# Side-chain mutations in a nanobody designed against a gas vesicle protein

Target, a gas vesicle protein from Streptomyces: MIGFVGWVLRRVVAEAERVYYDPATVQGELKALEEQLTSGLVDEAEFDRREDELLDRLAEVRRRNDGNGTA

Starting binder, a 122-residue nanobody (VHH): QVQLVESGGGSAQPGGSLRLSCAVSGSLDGFRAIGWFRQAPGKQRELVARIFAITGSINYADSVKGRFTISRDNGWNTVYLQSNSLKPEDSAVYYCNVKRKDSETGELEDYWGQGTQVTVSS

Co-folded model of the target and the binder:
Amino acid sequence: MIGFVGWVLRRVVAEAERVYYDPATVQGELKALEEQLTSGLVDEAEFDRREDELLDRLAEVRRRNDGNGTA
Amino acid sequence: QVQLVESGGGSAQPGGSLRLSCAVSGSLDGFRAIGWFRQAPGKQRELVARIFAITGSINYADSVKGRFTISRDNGWNTVYLQSNSLKPEDSAVYYCNVKRKDSETGELEDYWGQGTQVTVSS
């Protein structure tokens, strides 16, 4: 019983991590942020802050993919 | 250091076309966006078009959508602005711009060219 719950939780975390580290997910979030800037929903300072966070995540995603040998 | 040199400005009739070029030299490491701004006398500098570095997305000002096209070569050595269906209100000095993150300070910096004049007769 307890081992099954632990197994399920590990799979849920693994799926969330896979989505979080998918380059397409980060690219989509960057594009959405760019559209918010273009439409005036965020100003340049807020855009810069959020872009930095997304670019840090994209760099991490690329390191994980390269380190995993994704040939 | 990034250096930007605009060319292709000049005079046009209403409905005419001009192709602007921006020669880019120096390092683009860490660049976030490259594009075109313009400033008419007595007005603030305004975005015309830009390409975001990571996504490749293109952002046009509403006033030029459908008339202007930004493009670049594969190596980012030249960025173009094809300006069609020109109107007198397009008259301005057009500036090439690169926004790049300084690796030492972490601050975003804008690099500008000298500008090229576009004049559309009324």

The site is helical and strongly acidic. Target Glu34, Glu44, Asp48, Glu51 and Asp52 lie alongside the hydrophobic Leu30, Leu37, Phe47 and Leu55, and the nanobody meets this surface with its three binding loops, CDR1, CDR2 and CDR3. Numbering is sequential along each chain and follows no antibody scheme.

All structures and effects described here are computed predictions, untested by experiment. Each mutant is made from, and compared with, the best design so far.

## CDR3 and CDR2 on the helical surface

Mutating binder Leu108 to Ile is predicted to leave binding about the same. Both isomers rest against target Asp48, and although binder Lys99 gains a salt bridge to target Glu44, no clear benefit follows. The starting design stays in place.

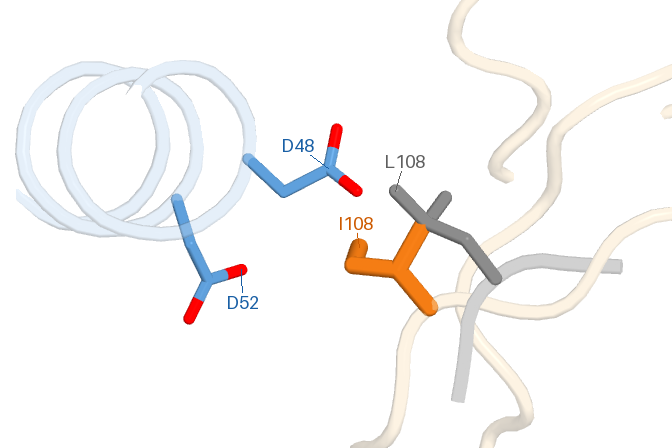
Leu108 to Ile near target Asp48 and Asp52, with the old side chain in gray, the new one in orange and target residues in blue. Each close-up shows one of several predicted models, with close polar atoms joined by dashes; the text follows the consensus of the predictions, so the two can differ.

Ile54 to Val, in CDR2, is predicted to strengthen binding. Isoleucine touches target Leu30 and Leu55, whereas valine, one carbon smaller, touches only Leu55. The smaller branched side chain may sit more comfortably against this hydrophobic patch, but the contacts alone do not explain the gain. This mutant becomes the best design so far.

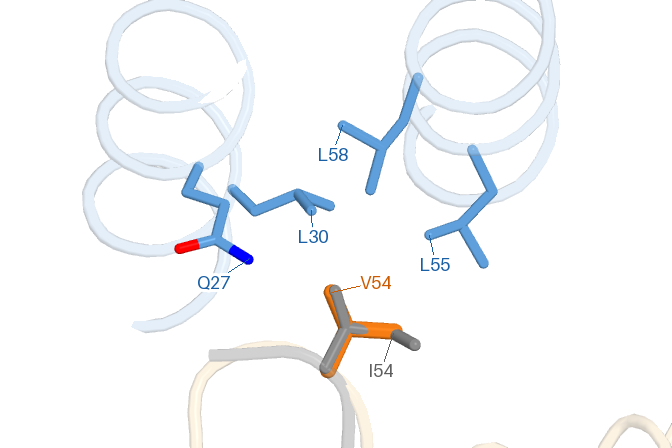
Ile54 to Val, with target Gln27, Leu30, Leu55 and Leu58.

## The arginines of CDR1 and CDR2

Arg50 to Gly, in CDR2, is predicted to be very harmful. The arginine forms a salt bridge with target Glu44, and with glycine the nanobody can no longer be placed reliably on the target. Glycine removes both charge and bulk and loosens the backbone, any of which could contribute.

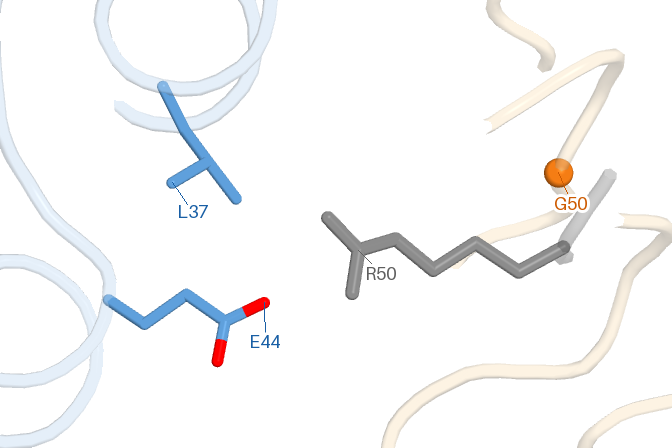
Arg50 to Gly, with target Leu37 and Glu44.

In CDR1, Arg32 to Tyr is predicted to be harmless, with no clear gain. Arginine pairs with target Glu51 and Asp52 and lies against Leu55. Tyrosine instead packs against target Phe47, Glu51 and Leu55 and hydrogen-bonds to Asp48. Elsewhere, binder Lys99 and Lys101 gain salt bridges to target Glu44 and Asp56 respectively, binder Asn59 settles against target Thr38, and binder Val54 leaves target Leu55. The new contacts appear to offset the lost ones, and Arg32 is retained.

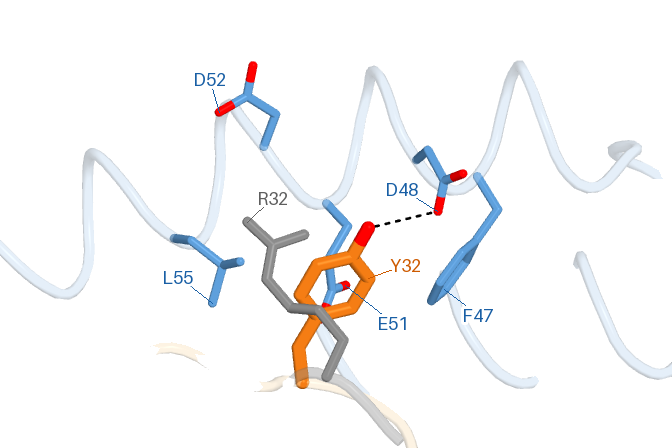
Arg32 to Tyr, with target Phe47, Asp48, Glu51, Asp52 and Leu55.

Changing binder Arg50 to Asn is predicted to weaken binding. The model finds no convincing bound arrangement for this mutant. Asparagine is polar but short and neutral, so it probably cannot stand in for a long, positive side chain that reaches target Glu44. Arg50 stays.

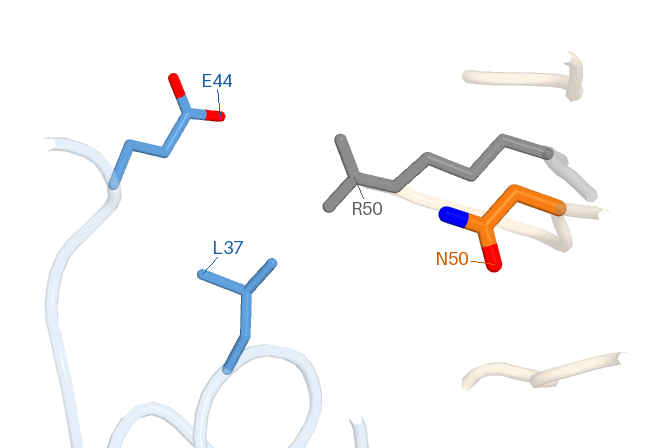
Arg50 to Asn, with target Leu37 and Glu44.

## CDR2 around target Glu34 and Thr38

Binder Ser57 to Thr is predicted to make little difference. Threonine keeps the hydroxyl group and the hydrogen bond to target Glu34, which probably explains the tolerance, although binder Phe52 loses touch with target Leu37. The mutation is not carried forward.

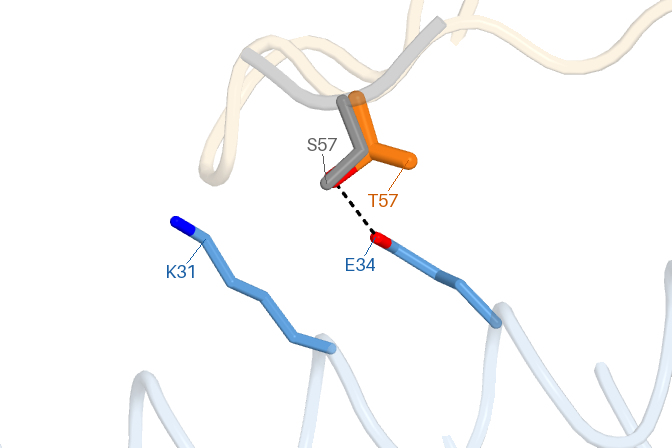
Ser57 to Thr, with target Lys31 and Glu34.

At the same position, Ser57 to Tyr is predicted to be neutral. The hydrogen bond gives way to packing against target Lys31, Glu34 and Glu35, while binder Phe52 and Val54 lose their respective contacts with target Leu37 and Leu55. There seems to be room for a ring, at some cost to the neighboring residues. Ser57 remains.

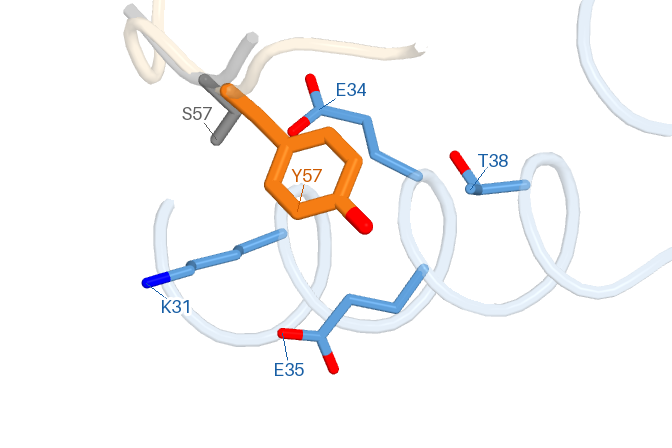
Ser57 to Tyr, with target Lys31, Glu34, Glu35 and Thr38.

Binder Phe52 to Trp is predicted to be helpful. Both rings lie against target Glu34, Leu37 and Phe47, and the larger indole may cover this partly hydrophobic surface more fully. The surrounding contacts also shift. Binder Lys99 and Lys101 gain salt bridges to target Glu44 and Asp48 respectively, and binder Asn59 packs against target Thr38, while binder Arg50 loses its bridge to target Glu44. The benefit may come from the ring, this rearrangement or both. Trp52 joins Val54 in the best design so far.

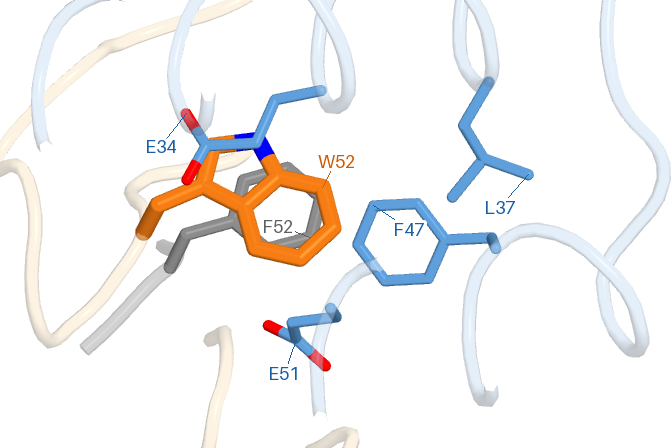
Phe52 to Trp, with target Glu34, Leu37, Phe47 and Glu51.

Mutating binder Thr55 to Asp is predicted to weaken binding greatly. Threonine nestles against target Leu30, Lys31 and Glu34 and hydrogen-bonds to Glu34, whereas the mutant has no dependable placement. A likely reason is that aspartate removes a hydrogen-bond donor and a methyl group while putting negative charge beside the glutamate. Thr55 is kept.

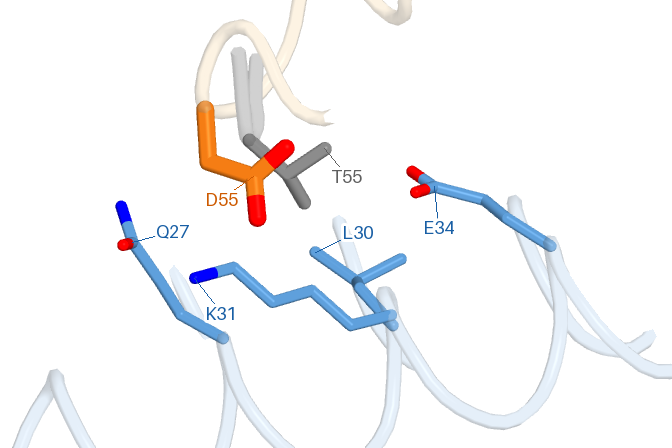
Thr55 to Asp, overlaid on the earlier design's pose, with target Gln27, Leu30, Lys31 and Glu34.

Binder Arg50 to His is predicted to be very harmful. In the Trp52 design the arginine hydrogen-bonds to target Thr38, and with histidine the model cannot settle on a complex. The salt bridge to target Glu44 is already absent, so that pairing cannot be the whole reason this position is sensitive. Arginine's reach, its charge near an acidic surface or a role in supporting the loop would each fit all three substitutions. It is retained.

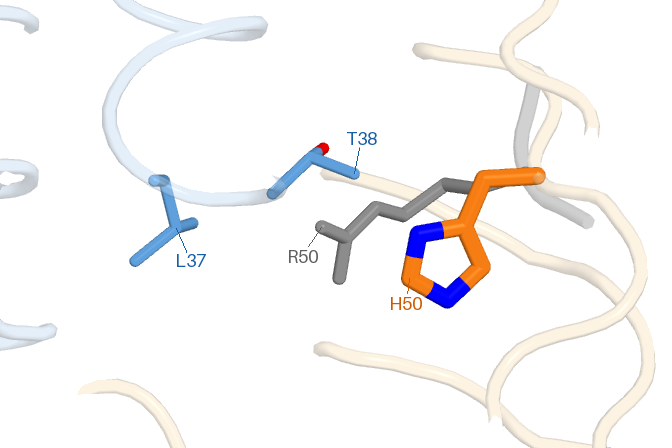
Arg50 to His, with target Leu37 and Thr38.

## CDR3 at target Asp48 and Asp52

Changing binder Lys101 to Asn is predicted to weaken binding. Lysine forms salt bridges with target Asp48 and Asp52, while asparagine makes no lasting contact with the target. It presumably lacks the length and charge to engage these carboxylates, and Lys101 stays.

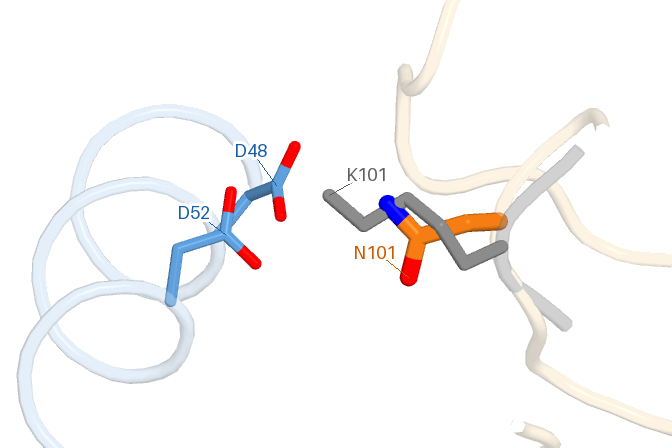
Lys101 to Asn, with target Asp48 and Asp52.

Binder Leu108 to Ile, now made alongside Val54 and Trp52, is predicted to strengthen binding. Here leucine touches target Phe47 and Asp48 and makes a backbone hydrogen bond to Asp48, whereas isoleucine keeps only the packing on Asp48. Binder Lys99 takes over the salt bridge to target Asp48 from binder Lys101, and binder Asp110 no longer sits close to the like-charged target Glu44.

The gain may therefore be indirect, arising from a better arrangement of charges. The same mutation is neutral in the starting design, so its effect depends on the surrounding sequence. Ile108 enters the best design so far.

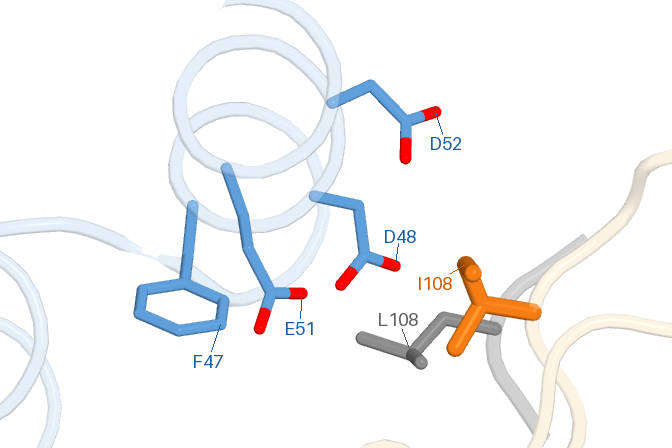
Leu108 to Ile, with target Phe47, Asp48, Glu51 and Asp52.

## Loop positions in and around the contact surface

In CDR1, Ile34 to Ala is predicted to be harmful. Neither residue makes steady contact with the target, so the interface offers no direct explanation. Isoleucine may provide internal packing that holds the nanobody's loops in shape, and it is kept.

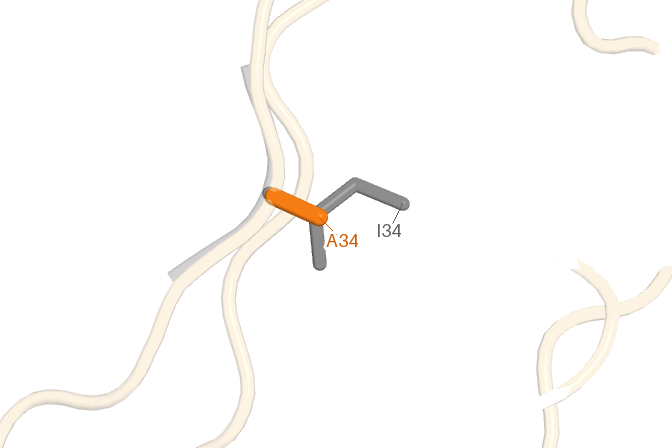
Ile34 to Ala, with no target residue near enough to be drawn.

Binder Thr55 to Ala is predicted to weaken binding sharply. Threonine's packing on target Leu30, Lys31 and Glu34 and its hydrogen bond to Glu34 give way to an uncertain binding mode. Alanine adds no charge, so repulsion alone cannot explain the sensitivity of this position. Both alanine and aspartate lack threonine's hydroxyl and beta-branched shape, which suggests that one or both features matter. Thr55 remains.

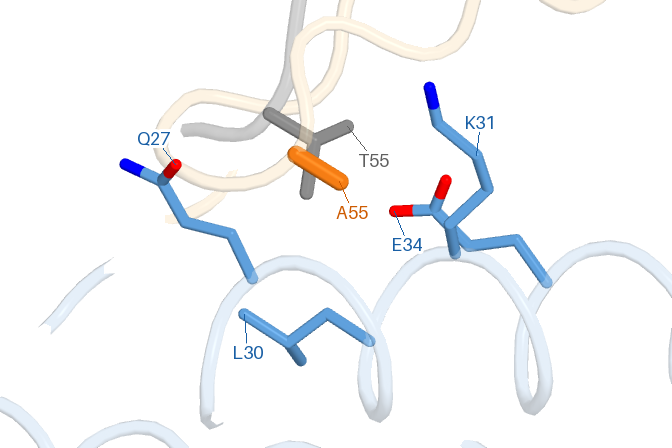
Thr55 to Ala, with target Gln27, Leu30, Lys31 and Glu34.

In CDR3, Ile108 to Val is predicted to be harmless. Valine still rests on target Asp48, and binder Lys99 adds a contact with target Phe47. Isoleucine's extra carbon seems dispensable, but without a clear gain the mutation is not adopted.

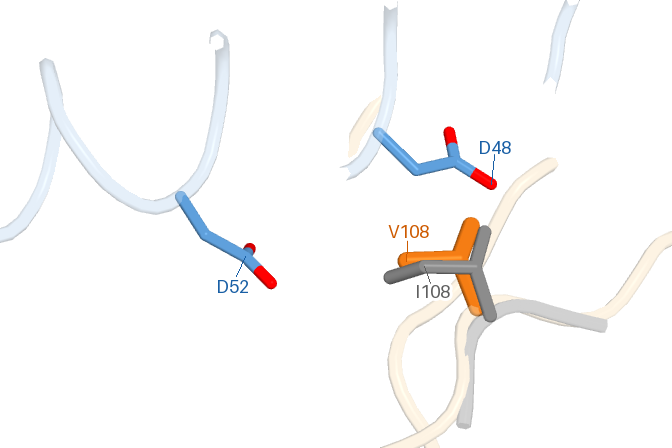
Ile108 to Val, with target Asp48 and Asp52.

For Gly56 to Leu, in CDR2, predicted binding is essentially unchanged. Neither residue engages the target consistently. Binder Ser57 loses its hydrogen bond to target Glu34, which suggests, as its tyrosine mutant does, that this bond is not essential. Gly56 stays.

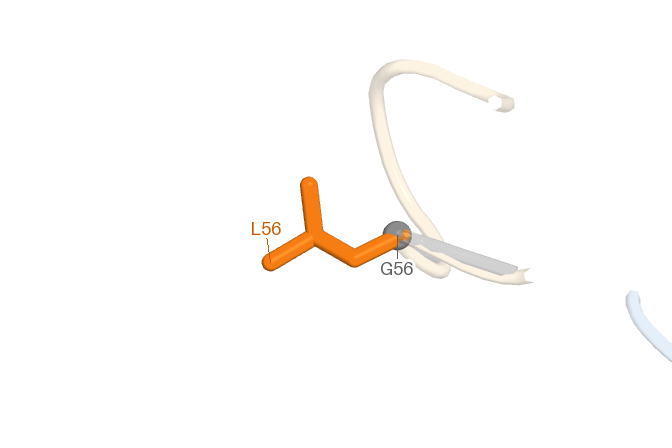
Gly56 to Leu, with no target residue close enough to show.

Phe31 to Leu, in CDR1, is predicted to be neutral. Neither side chain has a persistent target contact, and leucine apparently fills any structural role of the ring well enough. The best design so far is unchanged.

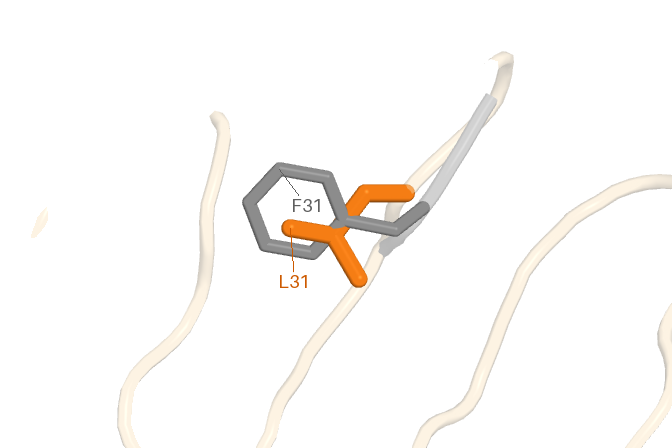
Phe31 to Leu, with no target residue within drawing distance.

Mutating binder Ile108 to His is predicted neither to strengthen nor to weaken binding appreciably. Histidine preserves the packing on target Asp48 and adds a hydrogen bond to target Asp52, against which binder Lys101 now also packs. The cost of removing water from these polar groups may cancel the benefit. Ile108 is retained.

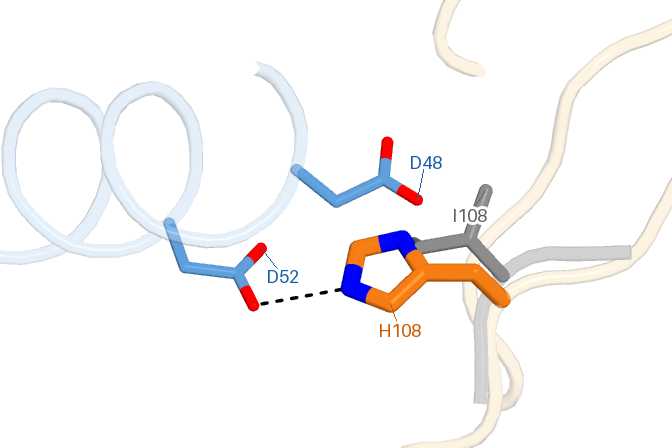
Ile108 to His, with target Asp48 and Asp52.

## The interface as a whole

The best design overall: QVQLVESGGGSAQPGGSLRLSCAVSGSLDGFRAIGWFRQAPGKQRELVARIWAVTGSINYADSVKGRFTISRDNGWNTVYLQSNSLKPEDSAVYYCNVKRKDSETGEIEDYWGQGTQVTVSS

It carries Ile54 to Val, Phe52 to Trp and Leu108 to Ile. It is predicted to bind far better than the starting design, although confidence in the modelled interface is only moderate.

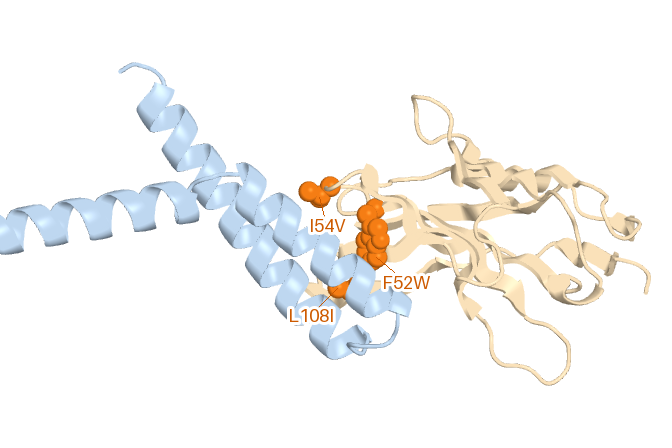
The whole final complex, with the target in pale blue, the binder in pale orange and the mutated side chains Trp52, Val54 and Ile108 as orange spheres.

The predictions favor a binder that covers the target's hydrophobic patches and meets its acidic residues with long, positive side chains. In CDR2, this means a large aromatic residue, Trp52, over target Leu37 and Phe47, and a compact hydrophobic one, Val54, against target Leu55. Binder Thr55 supplies both packing and a hydrogen bond at target Glu34, and binder Asn59 offers a polar partner to target Thr38.

On the charged side, binder Arg32 pairs with target Glu51 and Asp52, binder Lys99 with target Glu44 and Asp48, and binder Lys101 with target Asp52. Binder Arg50 and Ile34 are also favored, even though neither has a steady target contact in the final model.

Other binder positions allow more freedom. Isoleucine, valine and histidine perform similarly at 108, and the substitutions tested at 31, 32, 56 and 57 are tolerated. The predictions argue against replacing binder Arg50 or Lys101 with shorter, neutral residues, trimming Ile34 to alanine, or exchanging Thr55 for alanine or for an acidic residue facing target Glu34.